The target is the bacillithiol system redox-active protein YtxJ, from a candidate division Zixibacteria bacterium.

Target sequence: MLKDLENIADFDKALQDSRETPVYIYKHSSSCNISRGAWRAVQELSEEKPELQFRRIMVRENRPLSTDIAQKLRVEHQSPQIILINNGVPIWSATHYGITRDTIMGALKILKSGEEES

Starting nanobody, numbered sequentially: DVQLVESGGGLVQPGGSLRLSCAASGRTSDIATMGWFRQAPGKAREFVVAITLGGSGTDAVSLEGRFTISRDNAKNTVYLQINSLRPEDTAVYYCASDVDKEGGIFVLSRAYDYWGQGTLVTVSS

Predicted complex (target, then binder):
């Protein structure tokens, strides 16, 4: 499932949602060829696995939100960038060519392996 | 094999500063993200800060920006600058690294492949 974030209230809701299931925050930039591959991975996963929670930020159209998110999460802003949130806390992030189907699913697997051990 | 060796720990006064180093040796071409974790007495190991091979960094929100990482790829070394030290910063500080050059930054210790033996930082008046 994929939804756009338009404002800080949408982001706060996404953090709250992450208390029930992990949430991916995806910072998208349409002006970069690297974003084409990253976006394809996110889009395909959101369609193939609708239980996965994706939220997209259009960086160029919403620079203030991107900046606020980087400050709140303490994850240095990049675009394209993806951040996996669990219980309101960033647990993984990747940028540019590091955003793939394999890295997105791998991060969730590593998160869930720790939950089983706890 | 990769070996990570921390240095620079010691006793400091509250409000002071300290700089830790972590030098990697061995098969250093395998190293990607490097970072710091810490473990206080009686507490779980916690994430402090990490930096990718490309220089992108993440630090723990609870540490309020007091911990800064820098990296010298030519020396395979990372540095941790700790400012405004508080008694609760007393811990063994561990250097860690992974091998996934495209994999990003995890804040979870189980994602890191190599670990140093740690260096003790004690903050006491």
């Amino acid at each position: 499932m994929l939804k756009d974030l338009e404002n800080i209230a949408d982001f706060d809701k996404a953090l709250q949602d992450s208390r029930e299931t992990p949430v991916y925050i995806y910072k998208h930039s349409s002006s970069c060829n690297i974003s084409r591959g990253a976006w394809r991975a996110v889009q395909e996963l959101s369609e193939e696995k609708p239980e996965l929670q994706f939220r997209r930020i259009m960086v160029r159209e919403n620079r203030p939100l991107s900046t606020d998110i980087a400050q709140k999460l303490r994850v240095e802003h990049q675009s394209p960038q993806i951040i996996l949130i669990n219980n309101g806390v960033p647990i993984w992030s990747a940028t540019h060519y590091g955003i793939t189907r394999d890295t997105i699913m791998g991060a969730l697997k590593i998160l869930k392996s720790g939950e089983e051990e706890s | 094999d990769v070996q990570l060796v921390e240095s620079g720990g010691g006793l400091v006064q509250p409000g002071g500063s300290l700089r830790l180093s972590c030098a990697a040796s061995g098969r250093t071409s395998d190293i990607a993200t490097m970072g710091w974790f810490r473990q206080a007495p009686g507490k779980a190991r916690e994430f402090v800060v990490a930096i990718t091979l490309g220089g992108s960094g993440t630090d723990a929100v609870s540490l309020e920006g007091r911990f800064t990482i820098s990296r010298d790829n030519a020396k395979n070394t990372v540095y941790l600058q700790i400012n405004s030290l508080r008694p609760e910063d007393t811990a063994v500080y561990y250097c860690a690294s992974d091998v996934d050059k495209e994999g990003g930054i995890f804040v979870l210790s189980r994602a890191y492949d190599y670990w140093g033996q740690g260096t003790l930082v004690t903050v006491s008046s």

Every structure and outcome here reflects a computed view of the interface, not a laboratory measurement.

Round 1 makes G104I and L108Y in the binder's CDR3. G104 grazes target W92, S93 and A94, while L108 rests against target I91, I110 and L111. Taken together, the substitutions appear to disfavor predicted binding strongly. No reliable pose emerges, perhaps because one or both larger side chains lack room.

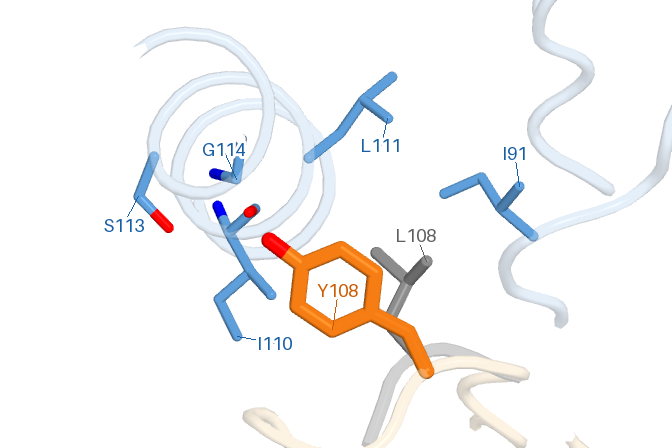
L108Y near target I91, I110 and L111, with the old side chain gray, the new orange and the target blue. These views use one predicted model apiece and draw its polar contacts as dashes; the discussion ignores those that don't recur across predictions.

Round 2 combines V107I and R110Y. Binder V107 pairs its backbone with target I91, and R110 hydrogen-bonds to target I110, L111 and S113. This form is predicted to grip less tightly than the reference, still the starting design. Isoleucine adds packing on target P90 and W92, but tyrosine loses the arginine's hydrogen bonds. The pose shifts and CDR2 loses its bonds to target E76 and Q78, which may outweigh the added packing.

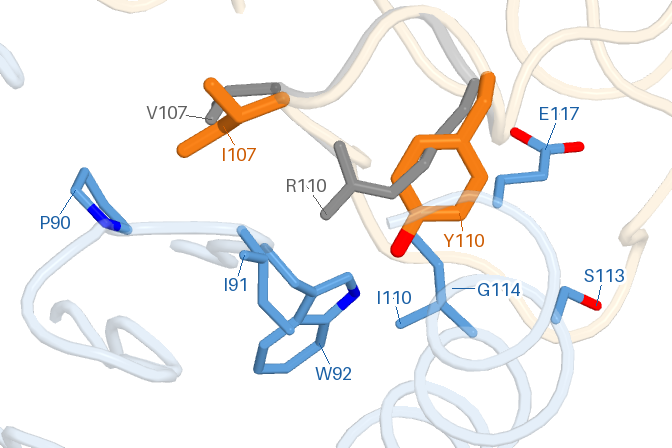
V107I and R110Y beside target P90, I91, W92, I110 and E117.

Round 3 introduces G57I in CDR2, whose backbone bonds to target E76, and R110P, at the arginine lying against target I110 and G114. We see much looser predicted binding, with no dependable pose. Proline cannot donate the arginine's hydrogen bonds, a plausible but unisolated cause.

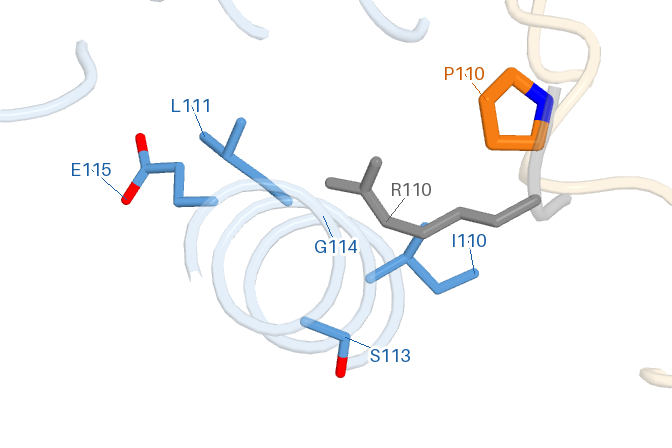
R110P beside target I110, L111, S113 and G114.

Round 4 pairs G104N, next to target W92, with I105V, whose backbone bonds to target S93. Applied to the reference, they strongly disfavor computed binding. The complex is left uncertain; replacing the flexible glycine may disturb the neighboring backbone pairing.

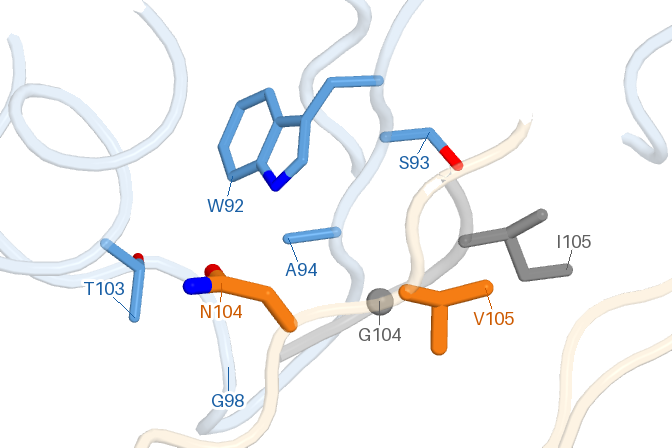
G104N and I105V near target W92, S93 and A94.

Round 5 makes G103S, where the binder brushes target S93 and A94, and R110S, facing target I110 and G114. The pair appears to disfavor predicted binding heavily, and no credible pose forms. Serine is probably too short to replace arginine, though losing glycine could also matter.

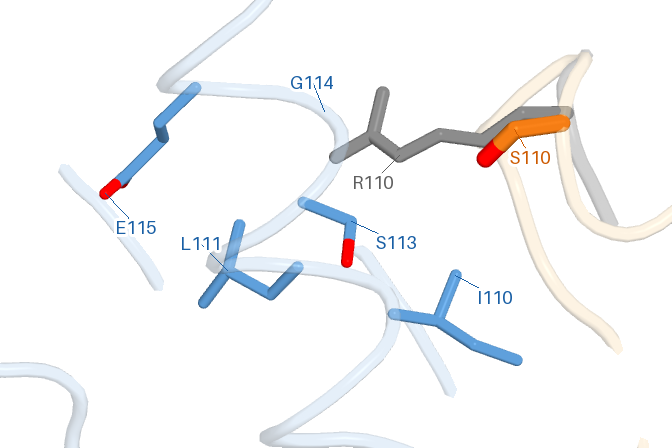
R110S near target I110, S113 and G114.

Round 6 tries G57T, at the backbone contact with target E76, and E102S, where CDR3 skims target Y97 and G98. This form is predicted to grip more tightly and becomes the reference. T57 keeps the backbone bonds, and S102 lies lightly against target G98 and T103. These similar contacts do not explain the gain.

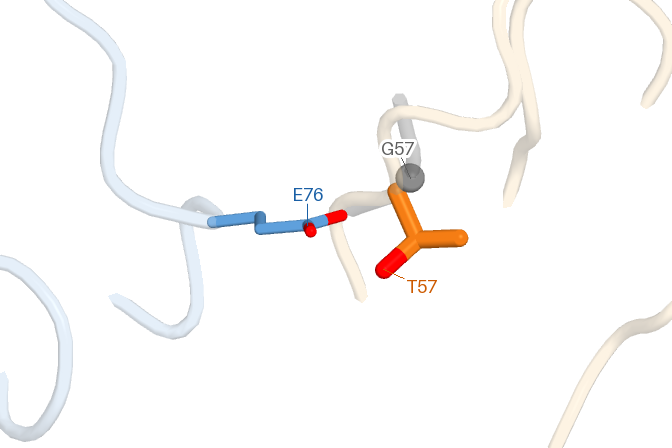
G57T beside target E76.

Round 7 introduces S56N in CDR2, where serine now only grazes target E76 and Q78. We see tighter predicted binding, and N56 is carried forward. The longer amide packs against target Q78 and hydrogen-bonds to it, probably spanning a gap that serine bridges poorly.

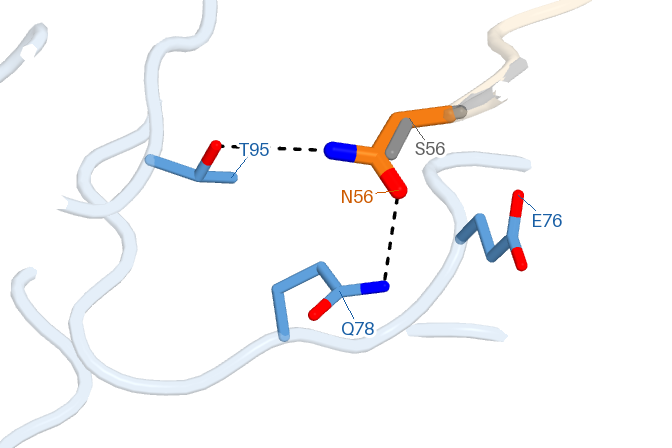
S56N with target E76, Q78 and T95.

Round 8 combines V107P, at the backbone pairing with target I91, and S109Y, at a position without a steady target contact. Applied to the reference, they sharply disfavor modelled binding, leaving no trustworthy pose. Proline lacks a backbone NH and may break the strand pairing, although the tyrosine's effect is unknown.

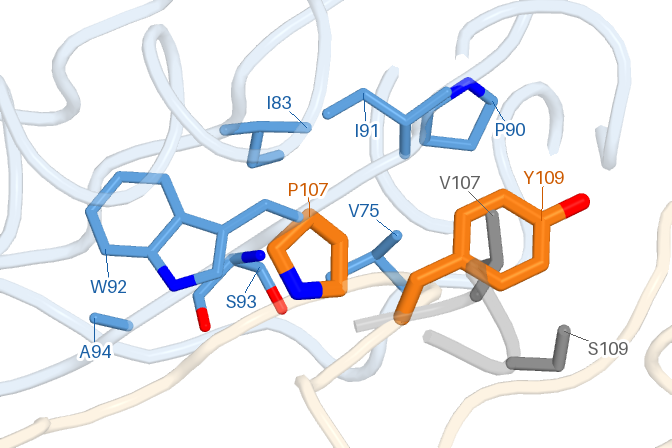
V107P and S109Y near target P90, I91 and W92.

Round 9 makes N56D, at the contact with target Q78, and S102D, close to target G98 and T103. Together they appear to disfavor predicted binding. In a shifted pose, binder D56 bonds to target G98 instead, and the backbone pairing with target E76 passes from T57 to D59. Binder D102 approaches the target's own D102, so charge repulsion may contribute.

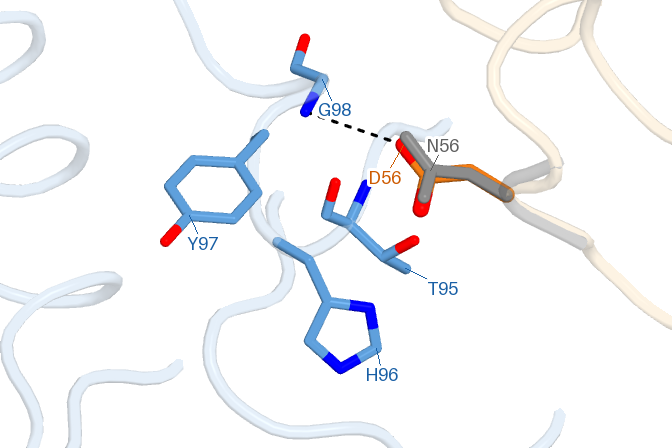
N56D near target T95, H96, Y97 and G98.

Round 10 tests F106Y, whose ring sits against target W92, A107 and I110. The Y106 form is predicted to grip less tightly. Its packing partners are unchanged, suggesting that in this pose the hydroxyl enters a nonpolar site without a compensating hydrogen bond.

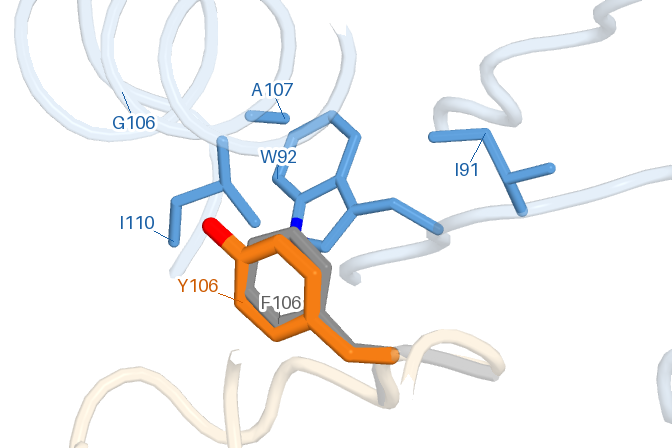
F106Y among target W92, G106, A107 and I110.

Round 11 introduces I105S, at the backbone bond to target S93, and L108M, against target I91, I110 and L111. We see far looser predicted binding and no settled pose. Serine may support the strand conformation less well, or flexible methionine may fit the hydrophobic patch poorly.

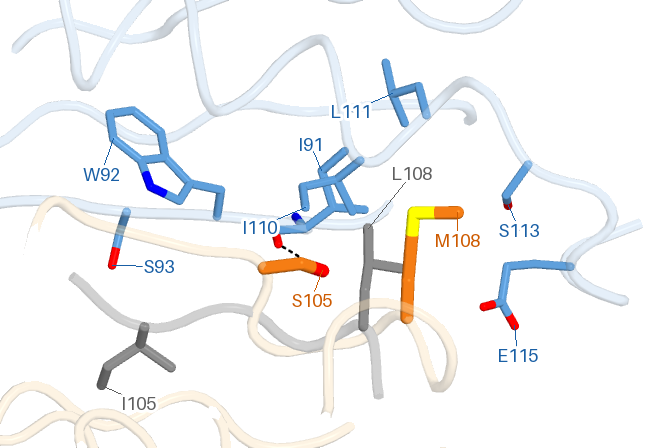
I105S and L108M near target I91, S93, I110 and L111.

Round 12 combines F106Y, against target W92, A107 and I110, with V107L, against target I91. Applied to the reference, the pair favors predicted binding, and both are kept. Leucine extends its packing to target P90 and W92, and the tyrosine now hydrogen-bonds to the backbone of target G106. The pose shifts: binder T58 bonds to target S93, D59 replaces T57 opposite target E76, and N56 leaves target Q78. Since F106Y alone was unfavorable, leucine may enable a pose that satisfies the hydroxyl.

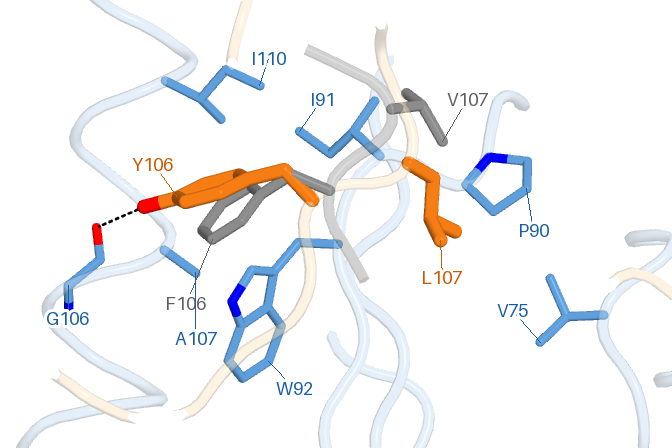
F106Y and V107L with target P90, I91, W92, G106 and I110.

Round 13 makes S102T, where serine now rests on target T103, and Y106D, at the ring contacting target W92, G106 and I110. The pair appears to disfavor predicted binding. Both new residues make only glancing contacts, and a short, charged aspartate is probably a poor substitute for a ring on this hydrophobic surface.

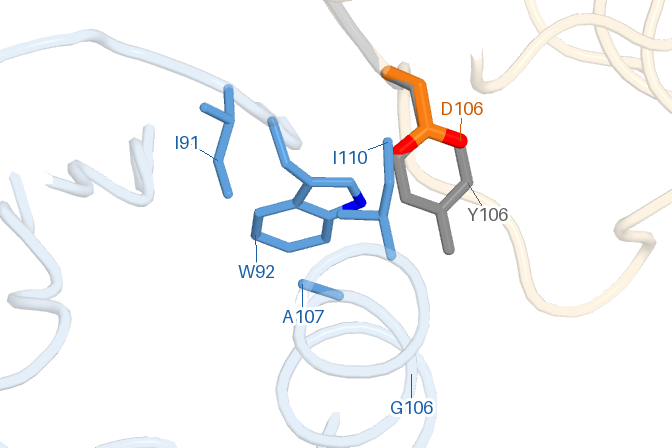
Y106D near target I91, W92 and I110.

Round 14 tries I105L and L107H, whose backbones pair with target S93 and I91, respectively. This form is predicted to grip far less tightly. Both pairings survive, and histidine bonds to target P90, but it loses the packing on target W92. The pose shifts and binder T58 leaves target S93, hinting that a polar ring fits less well than leucine.

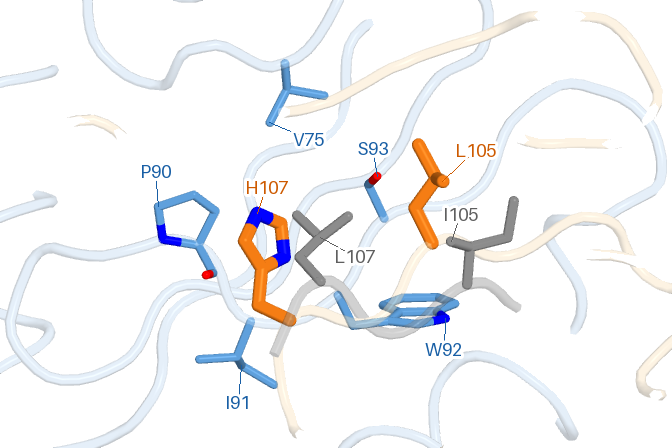
I105L and L107H along target P90, I91, W92 and S93.

Round 15 introduces N56Q, now loosely beside target T95 through G98, and G104T, grazing target W92 through A94 and T103. We see much looser predicted binding. Glutamine makes little contact, while threonine bonds to target W92 and presses on target A94 and T103. Binder S102 loses its packing and Y106 its hydrogen bond, possibly through crowding.

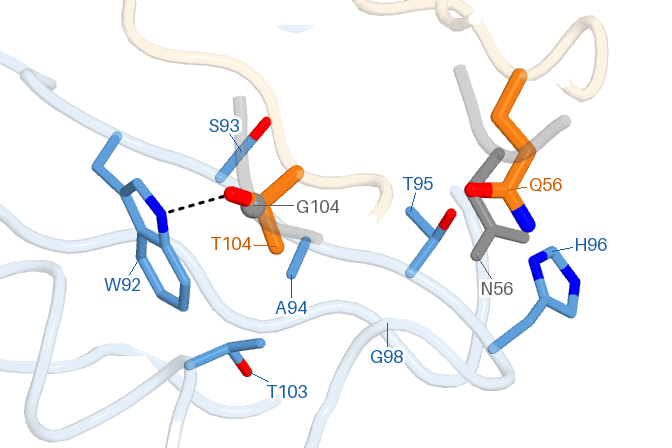
N56Q and G104T near target W92, A94, T95, H96 and T103.

Round 16 makes G104S alone, at the same light contact with target W92. Applied to the reference, it is roughly neutral for predicted binding and is not kept. Serine bonds to and packs on target W92, but binder S102 and Y106 lose the same contacts as with threonine, so gains and losses seem to cancel.

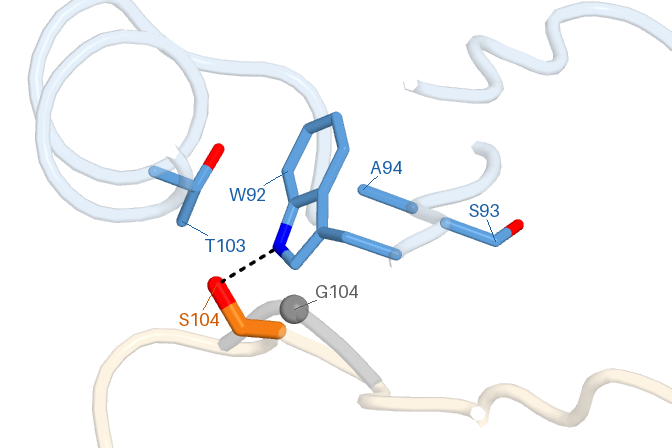
G104S beside target W92, S93, A94 and T103.

Round 17 tests L107Y, where leucine covers target P90, I91 and W92. Taken on its own, it appears to disfavor predicted binding strongly. Tyrosine reaches on to target V75 and bonds to target S93, which binder T58 releases. Binder D59 loses its backbone pairing and sits near the like charge of target E76. The ring thus seems to gain contacts by displacing CDR2.

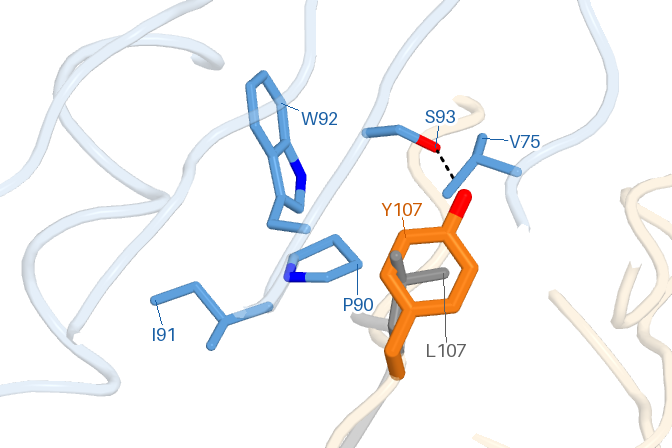
L107Y among target V75, P90, I91, W92 and S93.

Round 18 combines I105E, at the pairing with target S93, and Y106F, at the hydrogen bond to target G106. This form is predicted to grip far less tightly, with no reliable pose. Earlier references accommodate phenylalanine, so the new charge is the likelier cause, though it is not isolated.

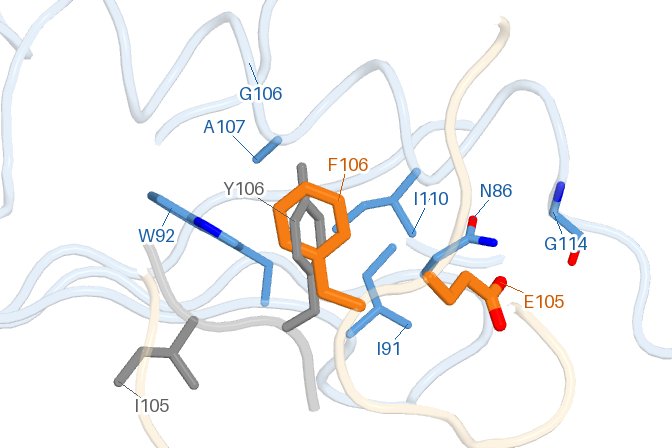
I105E and Y106F near target I91, W92, G106 and I110.

The best design comes from round 12 and carries S56N, G57T, E102S, F106Y and V107L. Its modelled interface is confident, and it is predicted to bind far better than the start.

Final sequence: DVQLVESGGGLVQPGGSLRLSCAASGRTSDIATMGWFRQAPGKAREFVVAITLGGNTTDAVSLEGRFTISRDNAKNTVYLQINSLRPEDTAVYYCASDVDKSGGIYLLSRAYDYWGQGTLVTVSS

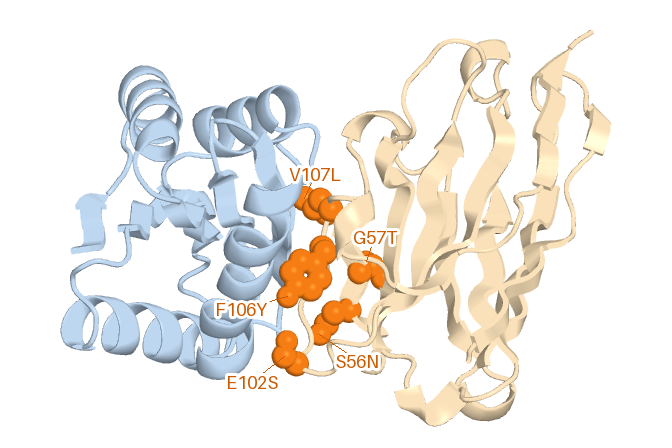
The final complex, with the target pale blue, the binder pale orange and the changed side chains as orange spheres.

The predictions favor a binder whose CDR3 pairs with the target's strand, I105 opposite S93 and L107 opposite I91, while covering the adjacent hydrophobic surface. Binder position 106 suits an aromatic ring against target W92 and I110, with tyrosine favored when leucine occupies 107. Binder L108 and A111 add nonpolar packing on target I110, and the long, positive R110 forms a salt bridge with target E117. On the other flank, binder T58 bonds to target S93, while D59 and framework V61 pair their backbones with target E76 and R74.

The predictions also favor keeping binder positions 102 to 104 small, with glycine or serine at 104. Tyrosine at 107 is best avoided. With less certainty, because they were tested only in pairs, so are proline or histidine at 107, larger residues at 104, acidic residues at 56, 102, 105 or 106, and replacements for I105, L108 or R110. Added contacts seem to help only when CDR2 and CDR3 can both remain seated.